# Substitutions in a nanobody designed against a Planococcaceae DNA-binding protein

The starting design is a 113-residue nanobody (VHH) that meets its target, a DNA-binding protein from Planococcaceae, mainly through CDR2. All structures and binding effects described here come from computation, not experiment. Residues are numbered sequentially along each chain, without an antibody numbering scheme.

Target sequence: MTLTKENIFETFKVRMSDESKLLFTTLWNNKEAMAKEQLWKAANLQKKKIRPDTDQEKDYINSRYTLDISIARLEGAGLLDVKSYGRIRTYTISSLGREFYEYLKKTN

Starting binder: QVQLQESGGGLVQAGGSLRLSCAASGNTSDKNHRGWYRQAPGKEREFVAAIEQIFMIEYADSVKGRFTISRDNAKNTVYLQMNSLKPEDTAVYYCASSDRKYWGQGTQVTVSS

A model of the two together, with the target as the first chain:
């Protein structure tokens, strides 16, 4: 496979889990840095808006384990920037994440 | 502000395929997502599929693996590719805006056994 930025972004697009997609788009829409707990709640709310036919009392991302893995995948791909303030970590979309979003705009 | 026009419905034999289109007129930013819903006679309108938030795609369990939603940004059109159609897919199919405030007129899909 010839590695181009577009090929790498296509790989991200195809391989990213639904949970990571939800977290990424939720963070994008917020425009400000979010703490992990804040992002978790906002992502579950976003999913409920998309799927009004589901049980609105149940969260899609319903464990910290799933949350942590899904965020770690985004961090590992370089799509998030992380800042630590003591025990609190906050997340923003990285410059690579913004380029990935622009790729998604062109191809979706 | 947004007008939605469905097309592509019709009569098809079980196992067949149809592609529905939902063309939008008006401002077409990446903030606009659309969903497909369907209503069979005597039943409640139900969710089928949605494309949301640039690359968030959702399917009802009953259509996963058979239906594919996609978008053509240049044409402001969302598509629903329906494969392996079953008689129970027979319904009027509606395109709706993300807040479900704006709806198209509906297009009839009939799957004969």
């Amino acid at each position: 496979m010839t590695l181009t930025k577009e090929n790498i972004f296509e790989t991200f697009k195809v391989r990213m889990s639904d949970e990571s997609k939800l977290l990424f788009t939720t963070l994008w829409n917020n425009k400000e840095a979010m703490a992990k707990e804040q992002l978790w709640k906002a992502a579950n709310l976003q999913k409920k808006k998309i799927r009004p036919d589901t049980d609105q009392e149940k969260d899609y991302i319903n464990s910290r384990y799933t949350l942590d893995i899904s965020i770690a995948r985004l961090e590992g791909a370089g799509l998030l920037d992380v800042k630590s303030y003591g025990r609190i970590r906050t997340y923003t979309i990285s410059s690579l994440g913004r380029e990935f979003y622009e790729y998604l705009k062109k191809t979706n | 502000q947004v007008q939605l026009q469905e097309s592509g419905g019709g009569l098809v034999q079980a196992g067949g395929s149809l592609r529905l289109s939902c063309a939008a007129s008006g401002n077409t930013s990446d903030k606009n997502h659309r969903g497909w819903y369907r209503q069979a006679p005597g039943k409640e309108r139900e969710f089928v599929a949605a494309i949301e938030q640039i690359f968030m795609i959702e399917y009802a369990d009953s259509v996963k693996g058979r239906f594919t939603i996609s978008r053509d940004n240049a044409k402001n059109t969302v598509y629903l590719q329906m494969n392996s159609l079953k008689p129970e897919d027979t319904a009027v199919y509606y395109c709706a805006s993300s807040d479900r405030k704006y709806w198209g007129q509906g297009t009839q899909v009939t799957v004969s056994s």

Binder residues 53 to 56 lie against target helices that carry Lys21, Thr25 and Leu104. Binder Glu58 forms salt bridges with target Lys47 and Arg51, while the binder's framework and CDR3 reach the target loop from Arg51 to Asp53.

## Gln53→Val/Ile54→Ala/Asp99→Glu

In CDR2, Gln53 touches target Thr25 and hydrogen-bonds to Asn29, while Ile54 rests against target Tyr101, Leu104 and Lys105. Asp99, in CDR3, has no steady contact. The binder with these substitutions is predicted to outbind the starting design and becomes the running best.

Val53 takes over the patch that Ile54 occupied, Ala54 sits by target Asn108, and Glu99 forms a salt bridge with target Lys49. Nonpolar cover at position 53 and the longer reach of glutamate may both help, though their effects are not separated.

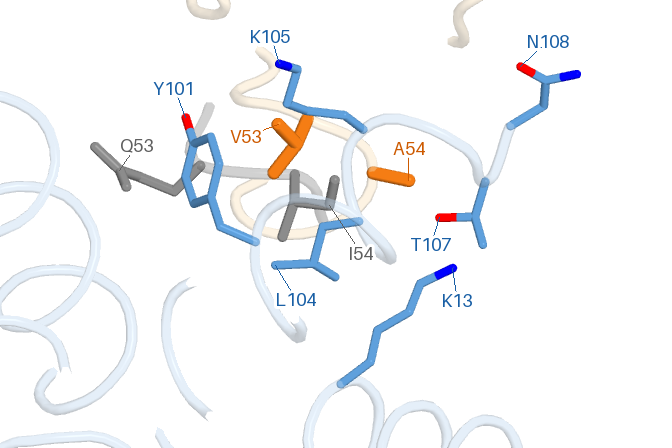
Ile54→Ala and Gln53→Val near target Tyr101, Leu104, Lys105 and Asn108, with the old binder laid onto the new pose, old side chains gray, new ones orange and target residues blue. Here and below, any dashes link polar atoms that lie close in one sampled model; a bond that most other predictions lack is treated as absent in the text.

## Phe55→Gly

Phe55, in CDR2, nestles among target Lys13, Met16, Lys21, Thr25, Phe100 and Leu104. The Phe55→Gly variant is dropped, with far weaker predicted binding.

No reliable pose emerges. Glycine probably leaves empty a pocket of nonpolar side chains and lysine stems that suits an aromatic ring.

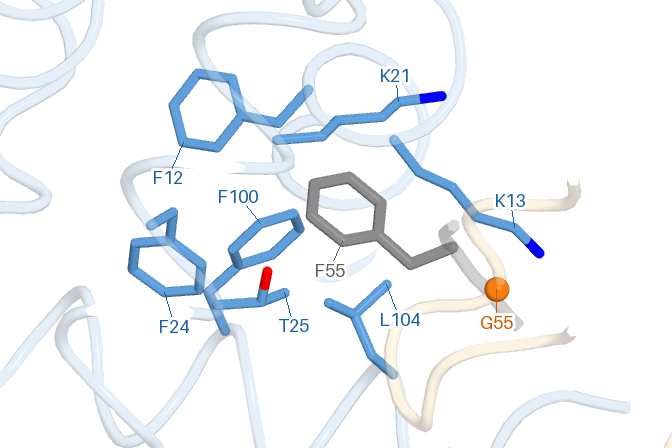
Phe55→Gly laid onto the earlier design's pose, near target Lys21, Phe24, Phe100 and Leu104.

## Val53→Glu/Ala54→Glu

Val53 covers target Tyr101, Leu104 and Lys105, and Ala54 touches target Asn108. Predicted binding after Val53→Glu/Ala54→Glu is sharply reduced, and the pair is discarded.

The complex cannot be modelled with confidence. Despite nearby target lysines, placing carboxylates against this partly nonpolar surface may cost too much in lost hydration.

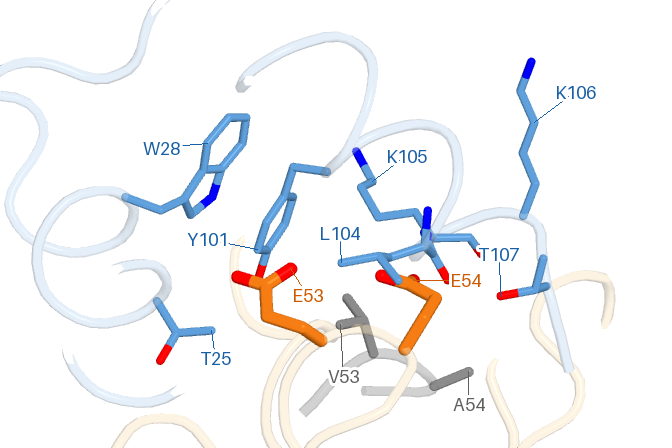
Ala54→Glu and Val53→Glu laid onto the earlier design's pose, near target Tyr101, Leu104 and Lys105.

## Ser29→Asp/Asn32→Thr/Phe55→Gly

In CDR1, Ser29 has no steady contact and Asn32 grazes target Tyr101 and Lys105. Phe55 fills its pocket. The computed reading is probably no real difference in affinity, and the running best stays.

The pose shifts. Thr32 meets target Thr25, Asn29 and Tyr101, hydrogen-bonding to Asn29, while Asp29 and Gly55 make only glancing contacts. The rearranged interface may compensate for the missing ring.

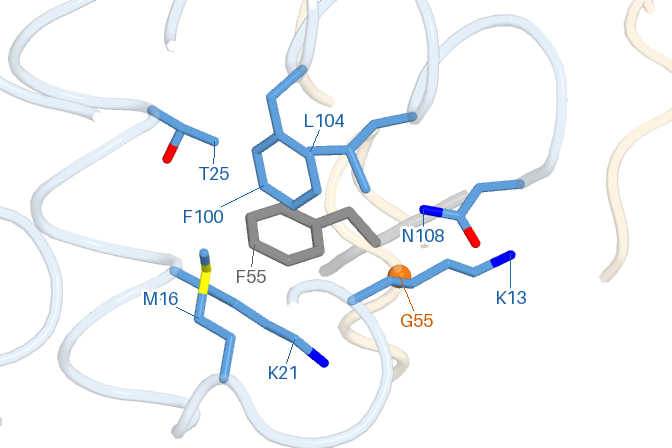
Phe55→Gly near target Met16, Lys21, Phe100 and Leu104.

## Met56→Leu/Tyr59→Leu

In CDR2, Met56 lies against target Lys21, Leu22 and Thr25, and Tyr59 only brushes target Arg51. The pair appears beneficial to predicted binding and is carried forward.

Leu56 keeps the same neighbors, Leu59 makes a backbone hydrogen bond to target Arg51, and binder Glu58 gains contact with target Ile50. Leucine, less flexible than methionine, may settle onto the helix at lower cost, but neither substitution is tested alone.

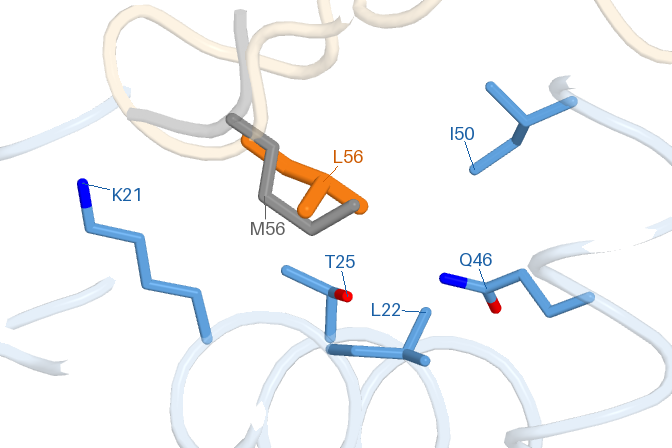
Met56→Leu near target Lys21, Leu22 and Thr25.

## Ala54→Gln

Ala54 now makes only faint contact with target Lys13, Leu104, Thr107 and Asn108. The binder with Ala54→Gln is predicted to outbind the running best and replaces it.

Gln54 rests against target Lys13 and Asn108, and binder Phe55 gains a backbone hydrogen bond to target Lys21. A neutral polar side chain with more reach than alanine plausibly suits this polar rim of the pocket.

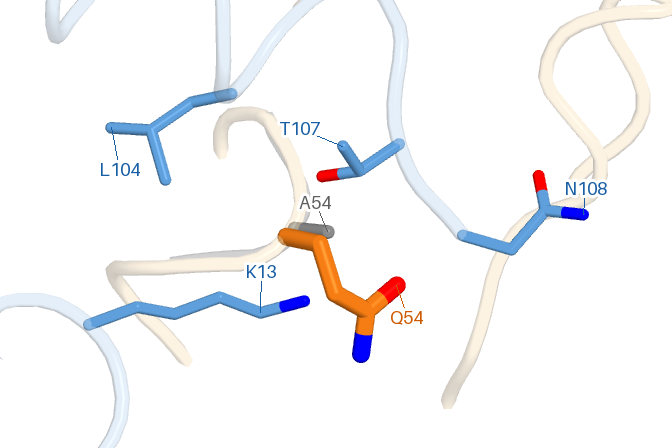
Ala54→Gln near target Lys13, Leu104, Thr107 and Asn108.

## Asn32→Thr/Gln54→Thr/Phe55→Gly

Asn32 skims target Tyr101 and Lys105, Gln54 touches target Lys13 and Asn108, and Phe55 occupies the pocket. This variant is dropped, as it is expected to bind much worse.

Thr54 moves against target Lys21 and Leu104, Gly55 retains little contact, and binder Glu52 loses its hydrogen bonds. Thr32 finds no steady partner here, so the ring's loss may go uncompensated.

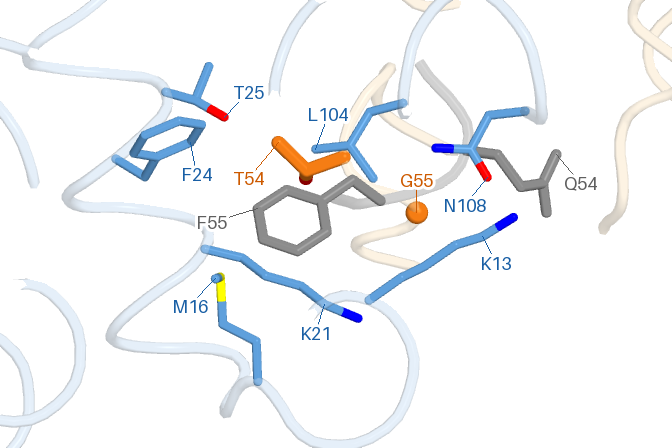
Phe55→Gly and Gln54→Thr near target Lys13, Lys21, Phe24 and Leu104.

## Gln54→Thr/Glu58→Asp/Leu59→Tyr

Gln54 sits at the pocket rim, and the backbone of Leu59 bonds to target Arg51. Glu58, also in CDR2, lies along target Lys47, Ile50 and Arg51, pairing with both charges. Modelled binding after these substitutions is reduced, so none is kept.

Thr54 hydrogen-bonds to target Lys13 and Thr107, and Tyr59 preserves the backbone bond. Asp58 keeps both salt bridges but no longer lies along target Lys47 and Ile50. That lost packing may contribute.

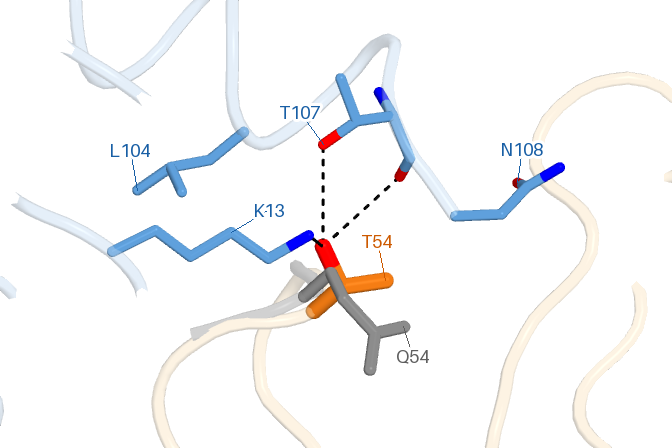
Gln54→Thr near target Lys13, Thr107 and Asn108.

## Glu52→Tyr/Gln54→Thr/Phe55→Gly

Glu52, in CDR2, touches target Thr25 and hydrogen-bonds to Asn29 and Tyr101. Gln54 and Phe55 hold the rim and the pocket. The prediction is a probable loss in affinity, and the running best stands.

In a shifted pose, Tyr52 meets target Lys21, Thr25 and Ile50, and Thr54 meets target Phe24, Thr25 and Trp28. Gly55 is nearly out of contact, and the new packing apparently falls short of replacing what is lost.

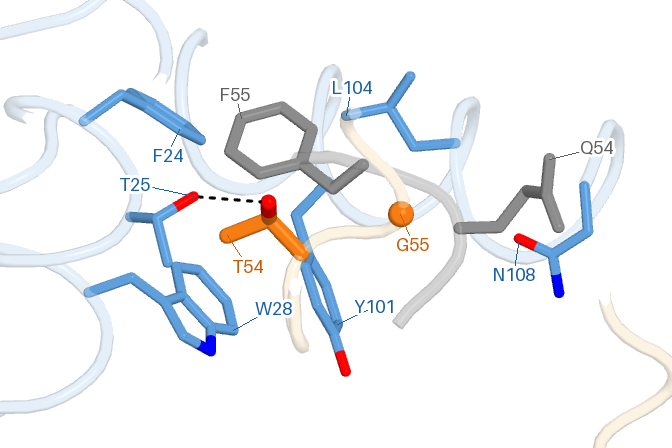
Phe55→Gly and Gln54→Thr near target Phe24, Thr25, Trp28 and Leu104, with the old binder laid onto the new pose.

## Asn32→Arg/Leu56→Pro/Glu58→Asp

Asn32 is at the edge of the interface, Leu56 covers target Lys21, Leu22 and Thr25, and Glu58 pairs with target Lys47 and Arg51. The combination appears highly detrimental to predicted binding and is discarded.

No dependable pose is found. Proline could distort the CDR2 backbone next to Phe55, although the bulky arginine or shorter acid could also be responsible.

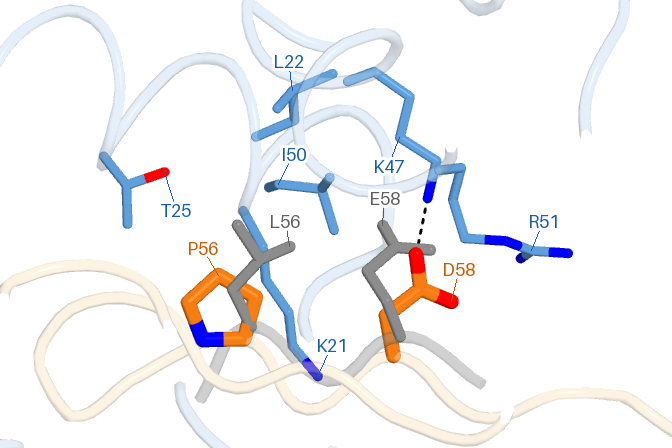
Glu58→Asp and Leu56→Pro near target Lys21, Leu22, Lys47 and Arg51.

## Glu52→Tyr/Leu59→Tyr

Glu52 hydrogen-bonds to target Asn29 and Tyr101, and Leu59 to target Arg51. The binder with both tyrosines is predicted to underperform the running best by a wide margin and is set aside.

Tyr52 keeps the bond to target Asn29 but not to Tyr101, and Tyr59 only grazes target Arg51. Binder Val53 and Leu56 lose contact with target Lys105 and Lys21, respectively, suggesting that CDR2 seats less well.

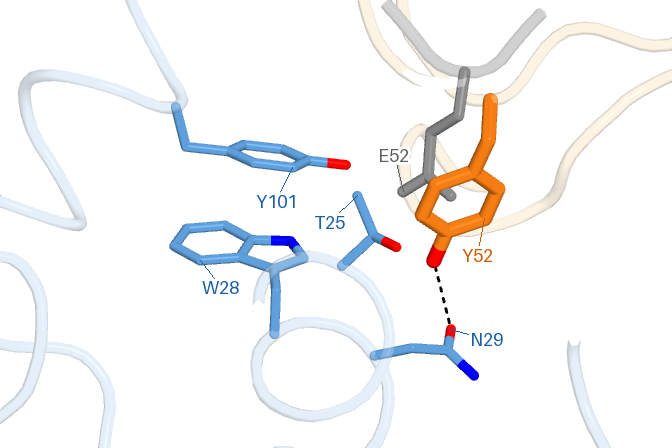
Glu52→Tyr near target Thr25, Trp28, Asn29 and Tyr101.

## Asn32→Thr/Glu52→Tyr/Glu58→Asp

Asn32 lightly touches target Tyr101 and Lys105, Glu52 holds its hydrogen bonds, and Glu58 its salt bridges. This variant is dropped, with weaker predicted binding.

Thr32 has no steady contact, Tyr52 touches only target Thr25, and Asp58 keeps the salt bridges without the packing. The tyrosine may be giving up polar bonds for too little buried surface.

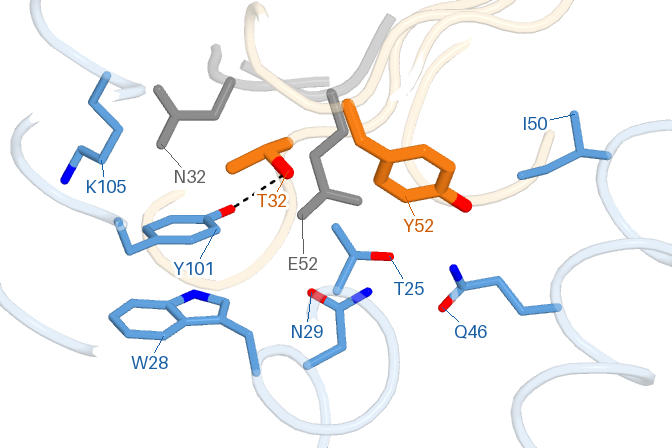
Glu52→Tyr and Asn32→Thr near target Thr25, Asn29 and Tyr101.

## His33→Val/Glu52→Tyr/Gln54→Thr

His33, in CDR1, just reaches target Ile50. Glu52 bonds to target Asn29 and Tyr101, and Gln54 touches target Lys13 and Asn108. Predicted binding after these substitutions is improved, making this the running best.

Val33 sits against target Ile50, and Tyr52 now lies among target Leu22, Thr25 and Gln46. Thr54 hydrogen-bonds to the backbone of target Leu104. Tyr52 and Thr54 have both appeared in less favored variants, so context seems to matter. The smaller Val33 may give the tyrosine room to turn toward target Leu22.

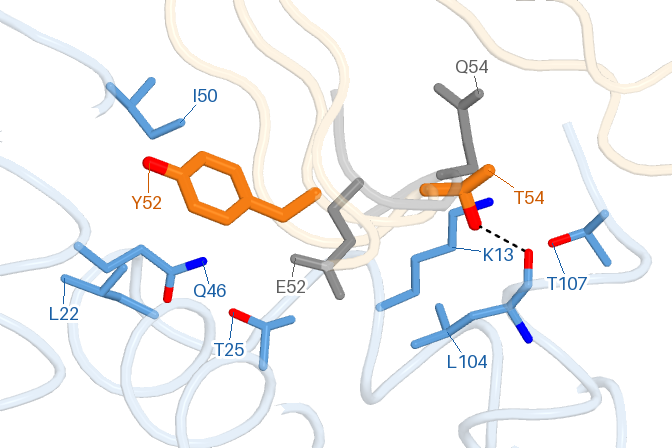
Glu52→Tyr and Gln54→Thr near target Leu22, Thr25, Gln46 and Leu104.

## Asn32→Thr/Phe55→Gly

Asn32 now hydrogen-bonds to target Asn29 and Tyr101, and Phe55 remains in the pocket. The computed result is probably a loss in affinity, and the pair is not adopted.

Thr32 meets target Thr25, Asn29 and Tyr101, while Gly55 merely brushes target Lys21 and Asn108. Binder Thr54 slides toward target Phe24 and loses its bond to Leu104, probably a poor exchange for the ring.

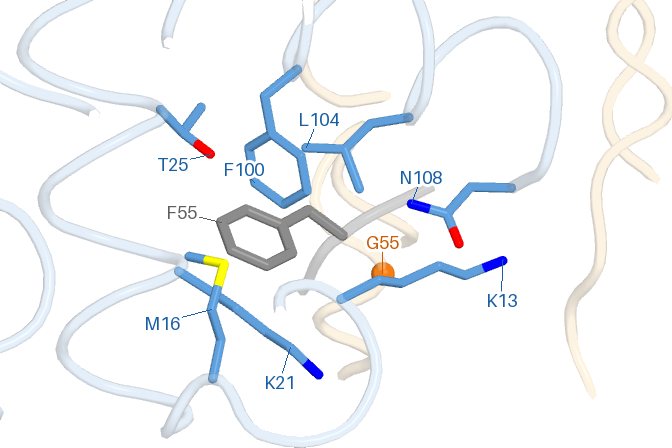
Phe55→Gly near target Met16, Lys21, Phe100 and Leu104.

## Asn32→Thr

Asn32 donates or accepts hydrogen bonds with target Asn29 and Tyr101. Asn32→Thr alone appears inconsequential for predicted binding, so asparagine stays.

Thr32 keeps the bond to target Asn29 and rests against Tyr101. Either small polar residue seems adequate, which points to Phe55→Gly as the cause of the preceding loss.

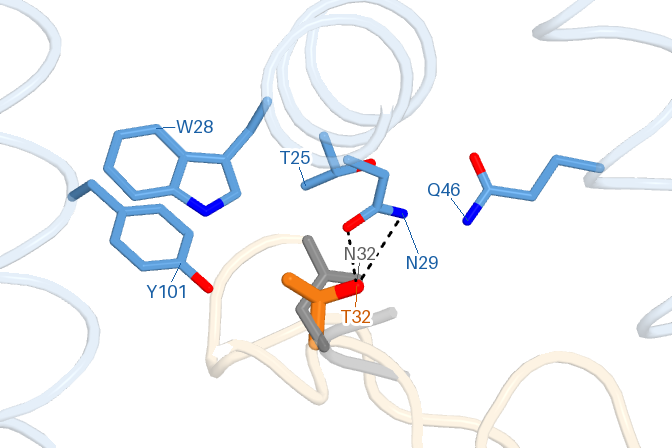
Asn32→Thr near target Asn29 and Tyr101.

## Tyr52→Phe/Glu58→Asp

Tyr52 lies among target Leu22, Thr25 and Gln46, and Glu58 rests against target Lys47 in a salt bridge. The binder with this pair is predicted to fall far below the running best and is discarded.

Phe52 keeps the same neighbors, and Asp58 pairs with both target Lys47 and Arg51. The contacts do not explain so large a loss, and the missing hydroxyl cannot be separated from the shortened acid.

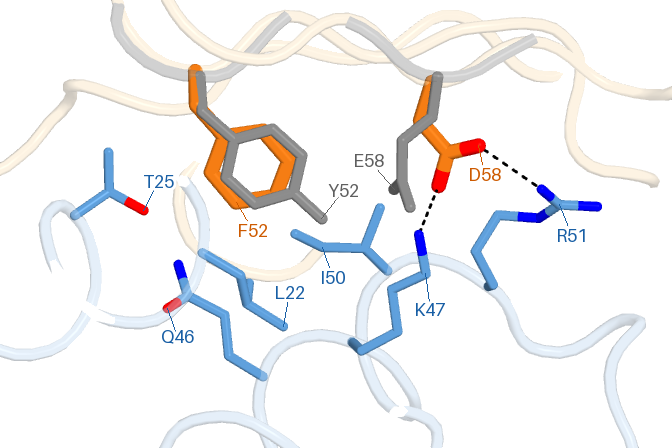
Tyr52→Phe and Glu58→Asp near target Leu22, Gln46, Lys47 and Arg51.

## Phe55→Gly

Phe55 contacts target Lys13, Met16, Lys21, Phe24, Phe100 and Leu104. The Phe55→Gly variant is dropped, with much weaker predicted binding.

Gly55 hardly meets the target, and binder Val53 and Thr54 both lose their hold on target Leu104. The ring seems to position its neighbors as well as fill the pocket.

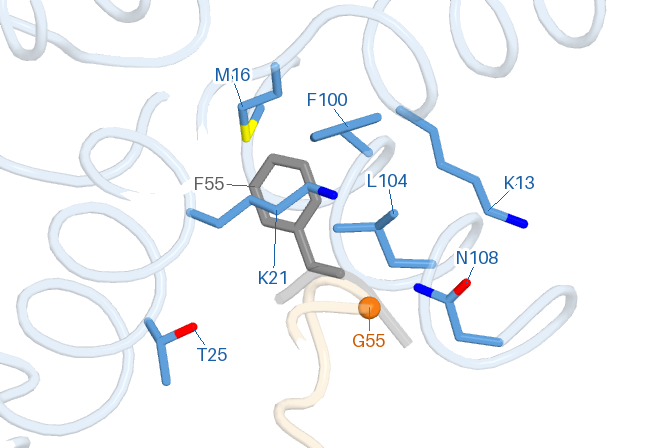
Phe55→Gly near target Lys13, Met16, Lys21, Phe100 and Leu104.

## The resulting design and the target's preferences

The best design overall carries His33→Val/Glu52→Tyr/Gln53→Val/Ile54→Thr/Met56→Leu/Tyr59→Leu/Asp99→Glu. It is predicted to bind far better than the starting design, with a confidently modelled interface.

Final binder: QVQLQESGGGLVQAGGSLRLSCAASGNTSDKNVRGWYRQAPGKEREFVAAIYVTFLIELADSVKGRFTISRDNAKNTVYLQMNSLKPEDTAVYYCASSERKYWGQGTQVTVSS

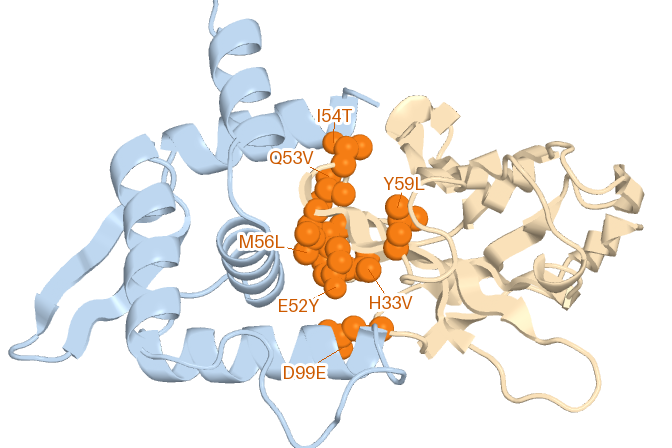
The whole final complex, with the target pale blue, the binder pale orange and side chains that differ from the start as orange spheres.

The predictions favor an interface centered on CDR2, with the aromatic ring of binder Phe55 in the pocket formed by target Met16, Phe24, Phe100 and Leu104. Around it they favor aliphatic side chains: Val53 on target Tyr101 and Leu104, Leu56 on target Leu22, and Val33 on target Ile50. Position 54 suits a neutral polar residue, and position 32 accepts asparagine or threonine. Tyr52 is favored only in the variant that also brings Val33 and Thr54. Glutamates at binder positions 58 and 99 complement target Lys47 and Lys49. Most of these choices are supported as combinations.

The clearest thing to avoid is glycine at position 55, which breaks even only once, in a shifted pose with two CDR1 substitutions. The predictions also disfavor paired acids at 53 and 54, and every variant containing Pro56, Asp58 or a return to Tyr59, though none of those three is tested alone.